A tryptophan on a loop, with a helix-borne tyrosine nearby, marked the binding site on the target, a putative peptidoglycan binding domain-containing protein from Streptomyces. The binder was a nanobody of 122 residues.

Target sequence: MSATGGEVPPSAAPPAELAPSSLRRGDQGPQVAVLQNRLKEVWLYHGDTDGNFNDRVENAVRIYQSYKAIQGDPAGVYGPNTRRTLEAETTGQGRD

Starting nanobody: QVQLQESGGGLVQAGGSLRLSCTTSGFTDDNFILSWFRQAPGEEREFVGAIIDLIDITYYADSVKGRFTISRDNAKNTFYLQMNSLKTEDTAVYYCAARNVDGPNSSRNQYWGQGTQVTVSS

Predicted starting complex, target first:
Amino acid sequence: MSATGGEVPPSAAPPAELAPSSLRRGDQGPQVAVLQNRLKEVWLYHGDTDGNFNDRVENAVRIYQSYKAIQGDPAGVYGPNTRRTLEAETTGQGRD
Amino acid sequence: QVQLQESGGGLVQAGGSLRLSCTTSGFTDDNFILSWFRQAPGEEREFVGAIIDLIDITYYADSVKGRFTISRDNAKNTFYLQMNSLKTEDTAVYYCAARNVDGPNSSRNQYWGQGTQVTVSS
């Protein structure tokens, strides 16, 4: 059975006022800052919480994916599978 | 109960080398992140580097990359911090730390050693 043949709009959605589910190198914004806080909570990120998905954030995500054996997300990309696992064990508030 | 003990600290001249050891005991799990941190007087504790036991990956703070190396002796439940090309700004109390990466609470809980003083003189 063919999947969707309809026009899957590449466009967004609205509002994705909710940010995209994936974050990757080069992305910026508050969702990246929350990710940086979560990565601090698991002791993989030690830089500033500046909202920039730089190479240090990418490396932390790749390391996390490796030891959690995350499947389905590209290496270094904070996709839905990585997010689900990280959010299950972190608060987003960072470390004390 | 989980315990960590650092050793090998001391006085060393700038440009010199020193090797710290951290002996671990009481660990029942097989997946650990083993880390070194340091704290200079009046400063907050600073990450130095870590080794992830399961996948044998090391990573370091930018300030020590290329000068410090973490290694492990599985037979002795010991991991090491080899510090080369030491600078006076490396003077600090060095702490080893460990956490189990399995299970829902392990990622946030970290066990600490008591610290060992490293003093780098000019």
């Amino acid at each position: 059975m063919s999947a969707t043949g309809g026009e899957v709009p590449p466009s967004a959605a609205p509002p994705a006022e909710l940010a995209p589910s994936s974050l990757r190198r080069g992305d910026q914004g508050p969702q990246v800052a929350v990710l940086q806080n979560r990565l601090k909570e698991v002791w993989l990120y030690h830089g500033d919480t500046d909202g920039n998905f730089n190479d240090r954030v990418e490396n932390a995500v790749r390391i996390y994916q490796s030891y959690k054996a995350i499947q389905g997300d590209p290496a270094g990309v904070y996709g839905p599978n990585t997010r689900r696992t990280l959010e299950a064990e972190t608060t987003g508030q960072g470390r004390d | 109960q989980v315990q960590l003990q650092e050793s090998g600290g001391g006085l060393v001249q700038a440009g010199g080398s020193l090797r710290l050891s951290c002996t671990t005991s009481g660990f029942t799990d097989d997946n650990f992140i083993l880390s070194w941190f340091r704290q200079a007087p009046g400063e907050e504790r600073e990450f130095v580097g870590a080794i992830i036991d399961l996948i044998d990956i090391t990573y370091y703070a930018d300030s020590v990359k290329g000068r410090f190396t973490i290694s492990r002796d599985n037979a002795k439940n010991t991991f090491y911090l080899q510090m080369n090309s030491l600078k006076t700004e490396d003077t600090a109390v060095y702490y080893c730390a460990a956490r189990n990466v399995d299970g829902p609470n392990s990622s946030r809980n970290q066990y600490w050693g008591q610290g060992t003083q490293v003093t780098v003189s000019s």

All structures and effects on binding were computed rather than measured. Residues are numbered sequentially along each chain, without antibody conventions.

At the start, target Trp43 touched the binder's Phe37, Arg99, Gln110 and Trp112, while target Tyr67 touched its Ile33, Ile52, Ile55 and Val101. Each mutant was made from the best design so far, the incumbent, and compared with it.

The first mutant changed Val101 to Met in the binder's CDR3. The valine had rested on target Tyr67, its backbone hydrogen-bonded to target Lys68. With methionine there, engagement was predicted to be severely impaired. No reliable pose emerged, so the contacts offered no explanation, although a flexible side chain may cost more to hold in place.

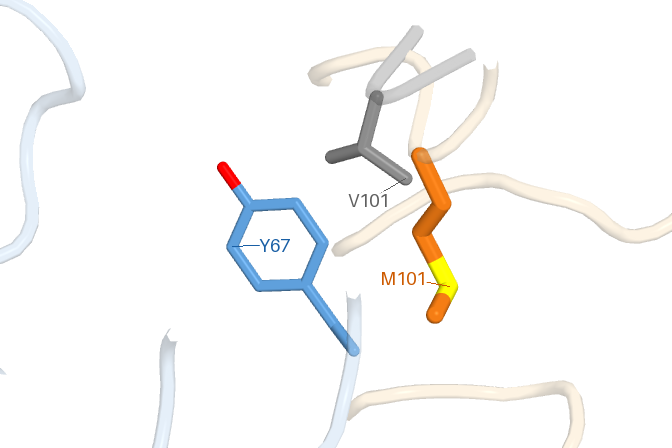
Val101 to Met beside target Tyr67, with the old side chain gray, the new one orange and the target's residues blue. The close-ups each come from a single predicted structure, whose polar contacts are dashed; some don't hold up in repeat predictions, and the text doesn't count them.

Changing Val101 to Tyr replaced the same neighbor of target Tyr67 and Lys68. In short, binding was likely about the same, and the incumbent stayed. Tyrosine kept both the packing and the backbone hydrogen bond, suggesting that size alone had not been methionine's problem.

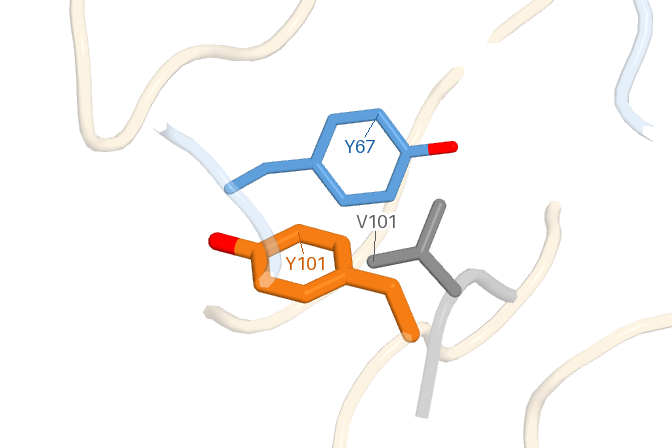
Val101 to Tyr beside target Tyr67.

The next mutant combined Tyr59 to Ala in CDR2 with Arg99 to Asp in CDR3. The tyrosine had lain against target Leu44 and Ile63; the arginine had touched target Val42 and Trp43 and hydrogen-bonded to the Val42 backbone. Carrying both changes, the binder formed a far weaker predicted interaction than the incumbent. It could not be placed with confidence. Lost aromatic packing, the reversed charge, or both might have been responsible.

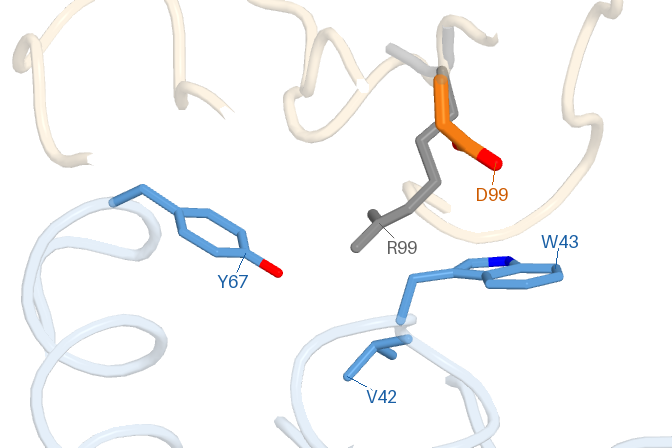
Arg99 to Asp, laid onto the earlier design's pose, with target Val42, Trp43 and Tyr67.

Ser106 to Pro altered a CDR3 residue that had made no consistent contact with the target. Once proline was introduced, the nanobody became a tighter binder in the prediction, and this mutant became the incumbent. Pro106 packed against target Val42 and Glu89, and its backbone hydrogen-bonded to target Trp43. The binder's Ser107 gave up its hydrogen bond to target Glu89 but gained packing and a backbone-to-backbone hydrogen bond with target Glu41. Proline restricts backbone rotation and may have steadied a loop shape that suited this surface.

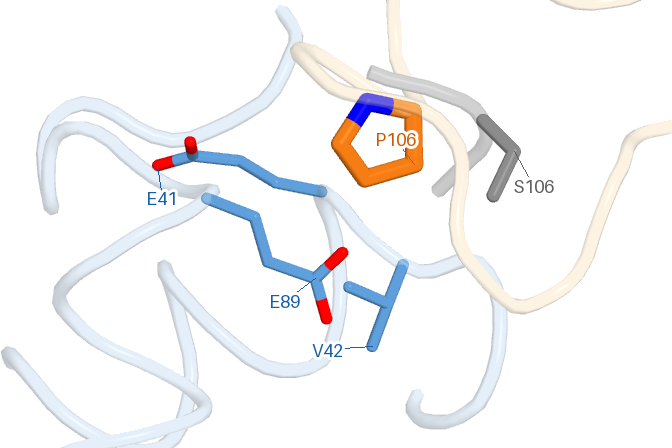
Ser106 to Pro with target Glu41, Val42 and Glu89, the earlier binder laid onto the mutant's pose.

In CDR2, Ile55 to Asn replaced a side chain that had leaned on Ser66 and Tyr67 in a target helix. On taking up asparagine, the binder was expected to engage the target much less well. No dependable pose was found. Asparagine is similar in size but polar, so this patch probably favored a nonpolar partner.

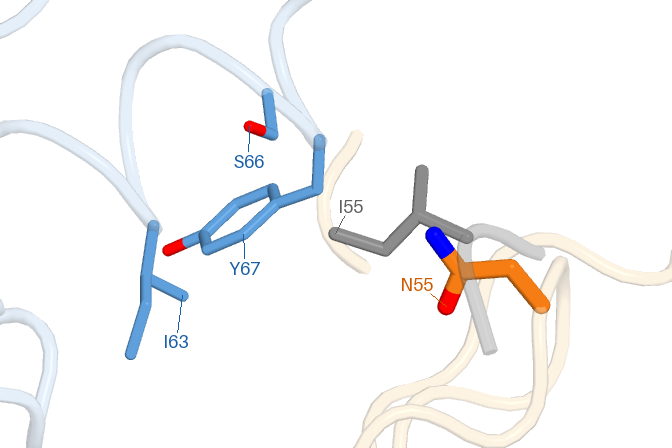
Ile55 to Asn, laid onto the earlier design's pose, with target Ile63, Ser66 and Tyr67.

Ile33 to Val in CDR1 came together with Arg99 to Lys. The isoleucine had touched target Tyr67, while the arginine had packed against target Val42 and hydrogen-bonded to its backbone and to Tyr67. The verdict was likely much worse binding, with the pose left uncertain. Valine has less reach than isoleucine, and lysine keeps arginine's charge without its spread of hydrogen-bond donors. Either difference could have mattered.

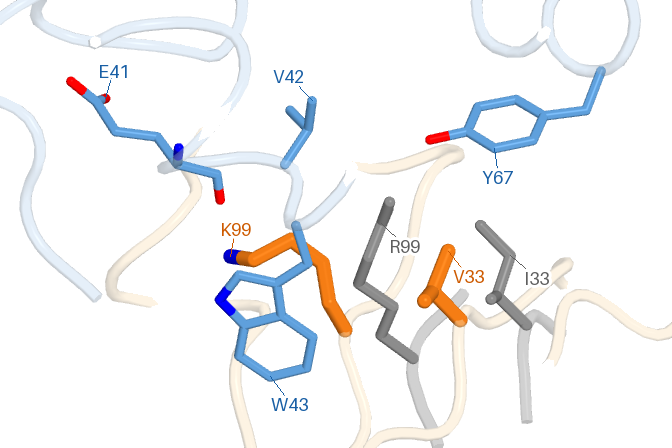
Arg99 to Lys and Ile33 to Val, with target Glu41, Val42, Trp43 and Tyr67.

Gly103 to Leu added a side chain where CDR3 had only grazed target Glu89. Carrying leucine, the binder formed a stronger predicted interaction than the incumbent, and the change was kept alongside Pro106. Leucine itself still only grazed Glu89. Elsewhere, the binder's Ser35 and Ala97 met target Trp43 and its Ile57 met target Ile63, while Pro106 lost contact with target Val42 and Ser107 with target Glu41. The benefit was probably indirect, perhaps because replacing a flexible glycine adjusted how the binder sat.

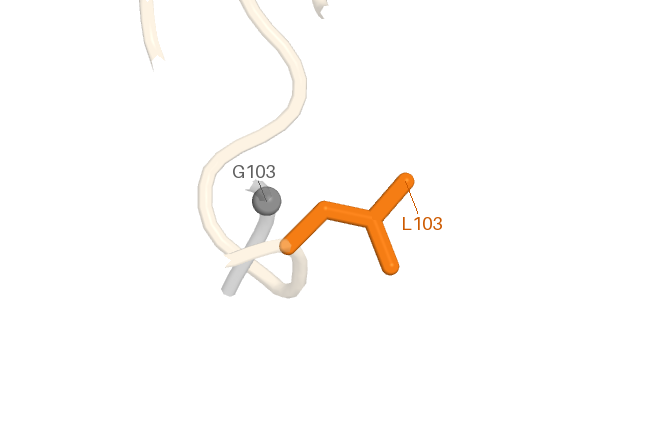
Gly103 to Leu, with no target residue close enough to be drawn.

Tyr59 to Gly removed a binder ring that now rested on target Leu44. Once glycine was introduced, the nanobody became a far weaker binder by computation, without a well-defined pose. Lost packing and a looser CDR2 backbone were both plausible causes.

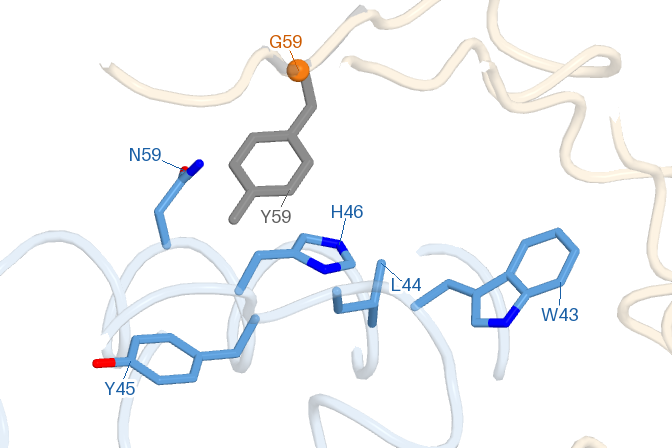
Tyr59 to Gly, laid onto the earlier design's pose, with target Trp43, Leu44, Tyr45, His46 and Asn59.

Arg99 to Tyr replaced the binder side chain that packed against target Val42 and Trp43 and hydrogen-bonded to the Val42 backbone and Tyr67. With tyrosine in place, engagement was predicted to be greatly impaired. No convincing complex resulted. A rigid ring with a single hydroxyl probably could not reproduce arginine's bridge between the target helices.

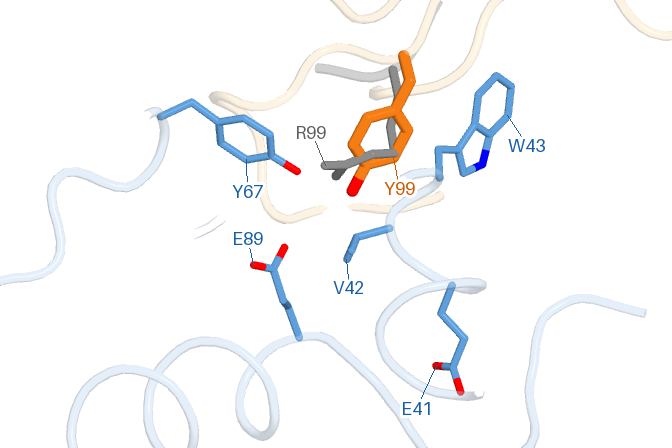
Arg99 to Tyr among target Glu41, Val42, Trp43, Tyr67 and Glu89.

Arg99 to Ala shortened that same partner of target Val42, Trp43 and Tyr67 to a methyl group. Put briefly, binding was likely far worse. The pose was again unresolved. Since alanine could hardly crowd the site, the result pointed to the loss of arginine's own interactions.

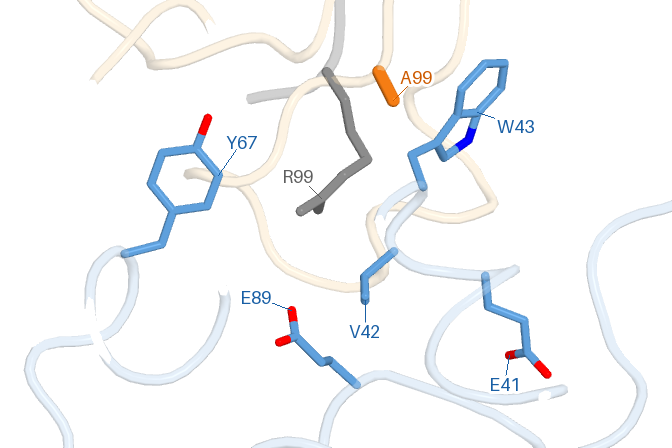
Arg99 to Ala among target Glu41, Val42, Trp43, Tyr67 and Glu89.

Next door in CDR3, Ala98 to Lys changed a residue that had scarcely reached target Trp43. Carrying lysine, the binder formed a much weaker modelled interaction than the incumbent. Lysine found no lasting partner on the target. The binder's Phe37 gained contact with target His46, but its Ser35, Leu54 and Ile57 parted from target Trp43, Tyr67 and Ile63, respectively. The long, charged side chain may have disturbed the base of the loop.

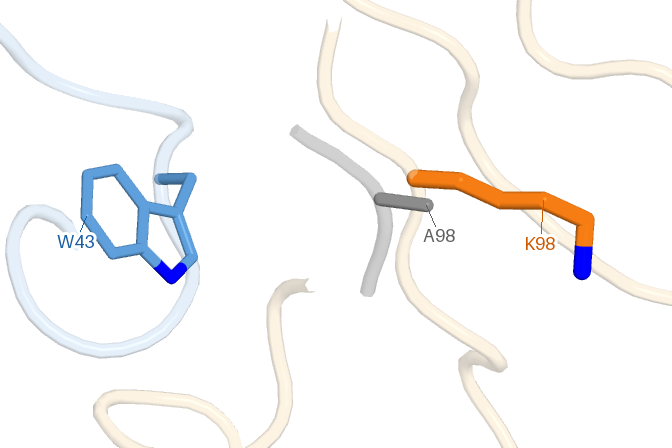
Ala98 to Lys near target Trp43.

Ser35 to Leu enlarged a CDR1 residue that lay against target Trp43. Once leucine was introduced, predicted binding became far weaker. Leucine still touched the tryptophan, but the binder shifted. Its Ile57 left target Ile63, and the hydrogen bonds from Arg99 to the target Val42 backbone and from the Val101 backbone to target Lys68 disappeared. There was probably too little room beside Trp43 for the added bulk.

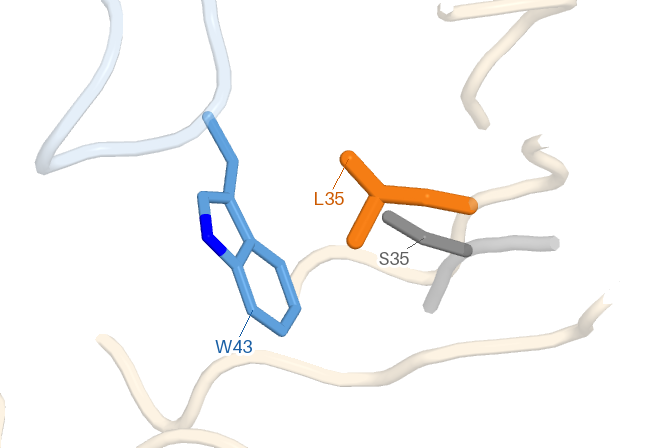
Ser35 to Leu beside target Trp43.

Arg99 to Leu put a hydrocarbon where the binder had packed against target Val42 and Trp43 and hydrogen-bonded to Val42 and Tyr67. With this change, engagement was expected to suffer greatly. Leucine retained the packing but could make neither hydrogen bond, and binder Ile57 lost target Ile63. Packing alone therefore seemed insufficient at position 99, consistent with every other replacement there.

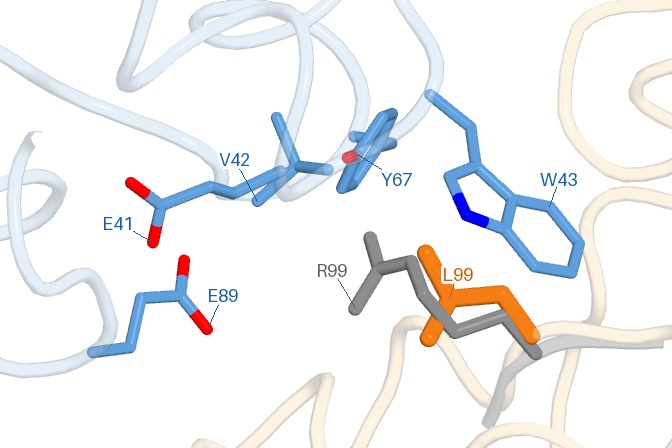
Arg99 to Leu among target Glu41, Val42, Trp43, Tyr67 and Glu89.

Another mutant paired Ile57 to Tyr in CDR2 with Gln110 to Arg in CDR3. The old residues had touched target Ile63 and Trp43, respectively. The short answer was likely better binding, and both changes passed into the incumbent. Tyr57 kept the Ile63 contact and added a hydrogen bond to target Asn59, while Arg110 traded the Trp43 contact for a hydrogen bond to the target Glu41 backbone. The binder's Arg45 also formed a salt bridge with target Asp96, and its Ile55 reached target Ile63. Longer side chains may have brought polar partners within range, but neither change could be credited alone.

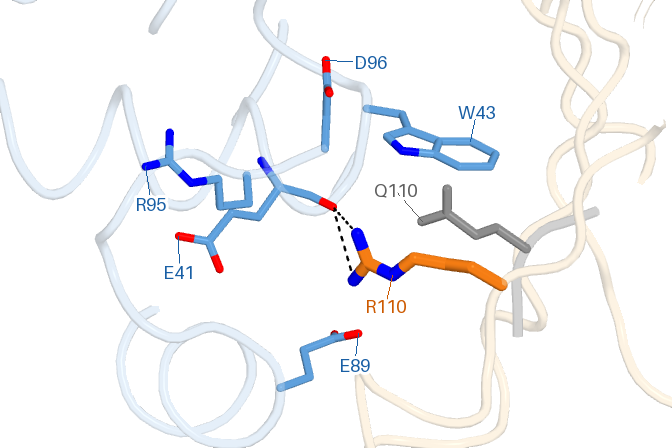
Gln110 to Arg with target Glu41, Trp43, Glu89, Arg95 and Asp96.

Ser35 to Glu was then combined with Pro106 to Arg. The serine had sat against target Trp43, and the proline by now only brushed target Glu89. Carrying the pair, the binder formed a far weaker computed interaction than the incumbent. Its position on the target was uncertain. A larger, charged residue beside the tryptophan or the loss of proline's rigidity could have been the cause.

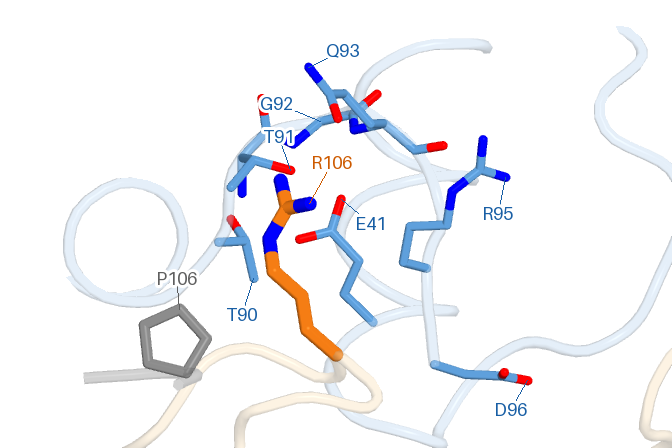
Pro106 to Arg, laid onto the earlier design's pose, with target residues including Glu41, Thr90, Arg95 and Asp96.

Val101 to Glu accompanied Arg110 to Glu. The valine had touched target Tyr67 and made a backbone hydrogen bond to target Lys68; the arginine had bonded to the target Glu41 backbone. Once both glutamates were introduced, the nanobody became a much weaker binder in the prediction. Glu101 kept valine's contacts and added a hydrogen bond to Tyr67 and a salt bridge with Lys68, but lay close to target Glu89. Glu110 touched target Trp43 instead of bonding to Glu41. The binder's Arg45 lost its salt bridge, Ile55 its contact with target Ser66, and Arg99 its bond to the target Val42 backbone. Repulsion from acidic target residues may have outweighed the local gains, though the two changes were not separated.

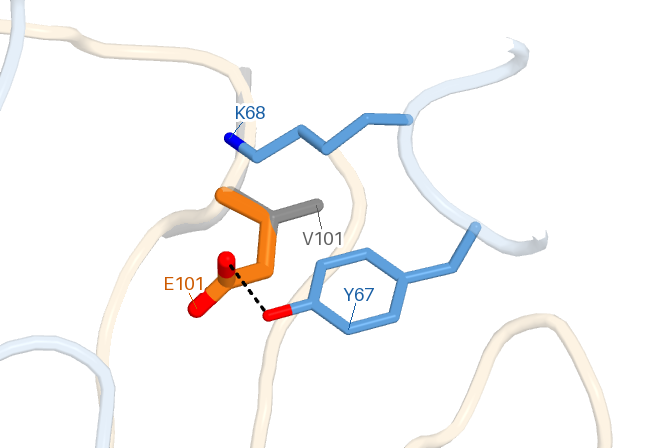
Val101 to Glu beside target Tyr67 and Lys68.

The best design overall carried Ile57 to Tyr, Gly103 to Leu, Ser106 to Pro and Gln110 to Arg. It was predicted to bind far better than the start, with a confidently modelled interface.

Final nanobody: QVQLQESGGGLVQAGGSLRLSCTTSGFTDDNFILSWFRQAPGEEREFVGAIIDLIDYTYYADSVKGRFTISRDNAKNTFYLQMNSLKTEDTAVYYCAARNVDLPNPSRNRYWGQGTQVTVSS

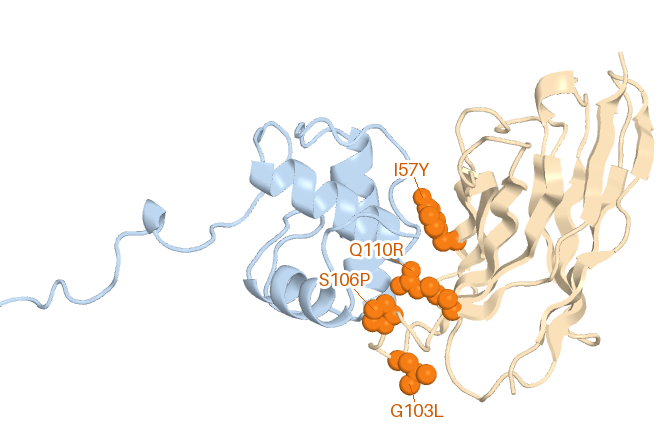
The whole final complex, with the target pale blue, the binder pale orange and the side chains that differ from the start as orange spheres.

Taken together, the predictions favored a binder that enclosed target Trp43 and Tyr67. Around Trp43, this meant aromatic side chains at binder positions 37, 59 and 112 and small ones at 35 and 98. Against Tyr67, it meant nonpolar side chains at 33, 52, 54 and 55, with valine or tyrosine at 101. Several of these assignments rested on modelled contacts alone. Between the two rings, the clearest preference was for Arg99, which in the final model hydrogen-bonded to the target's Val42 backbone and Tyr67 and formed a salt bridge with its Glu89.

Around that core, the predictions favored Pro106 and Leu103 in CDR3, and Tyr57 with Arg110 as a pair. They argued against replacing Arg99, removing the Tyr59 ring, adding bulk at 35 or 98, or placing asparagine at 55 or methionine at 101. Acidic side chains facing this site also looked best avoided, although that evidence came only from mutants with paired changes.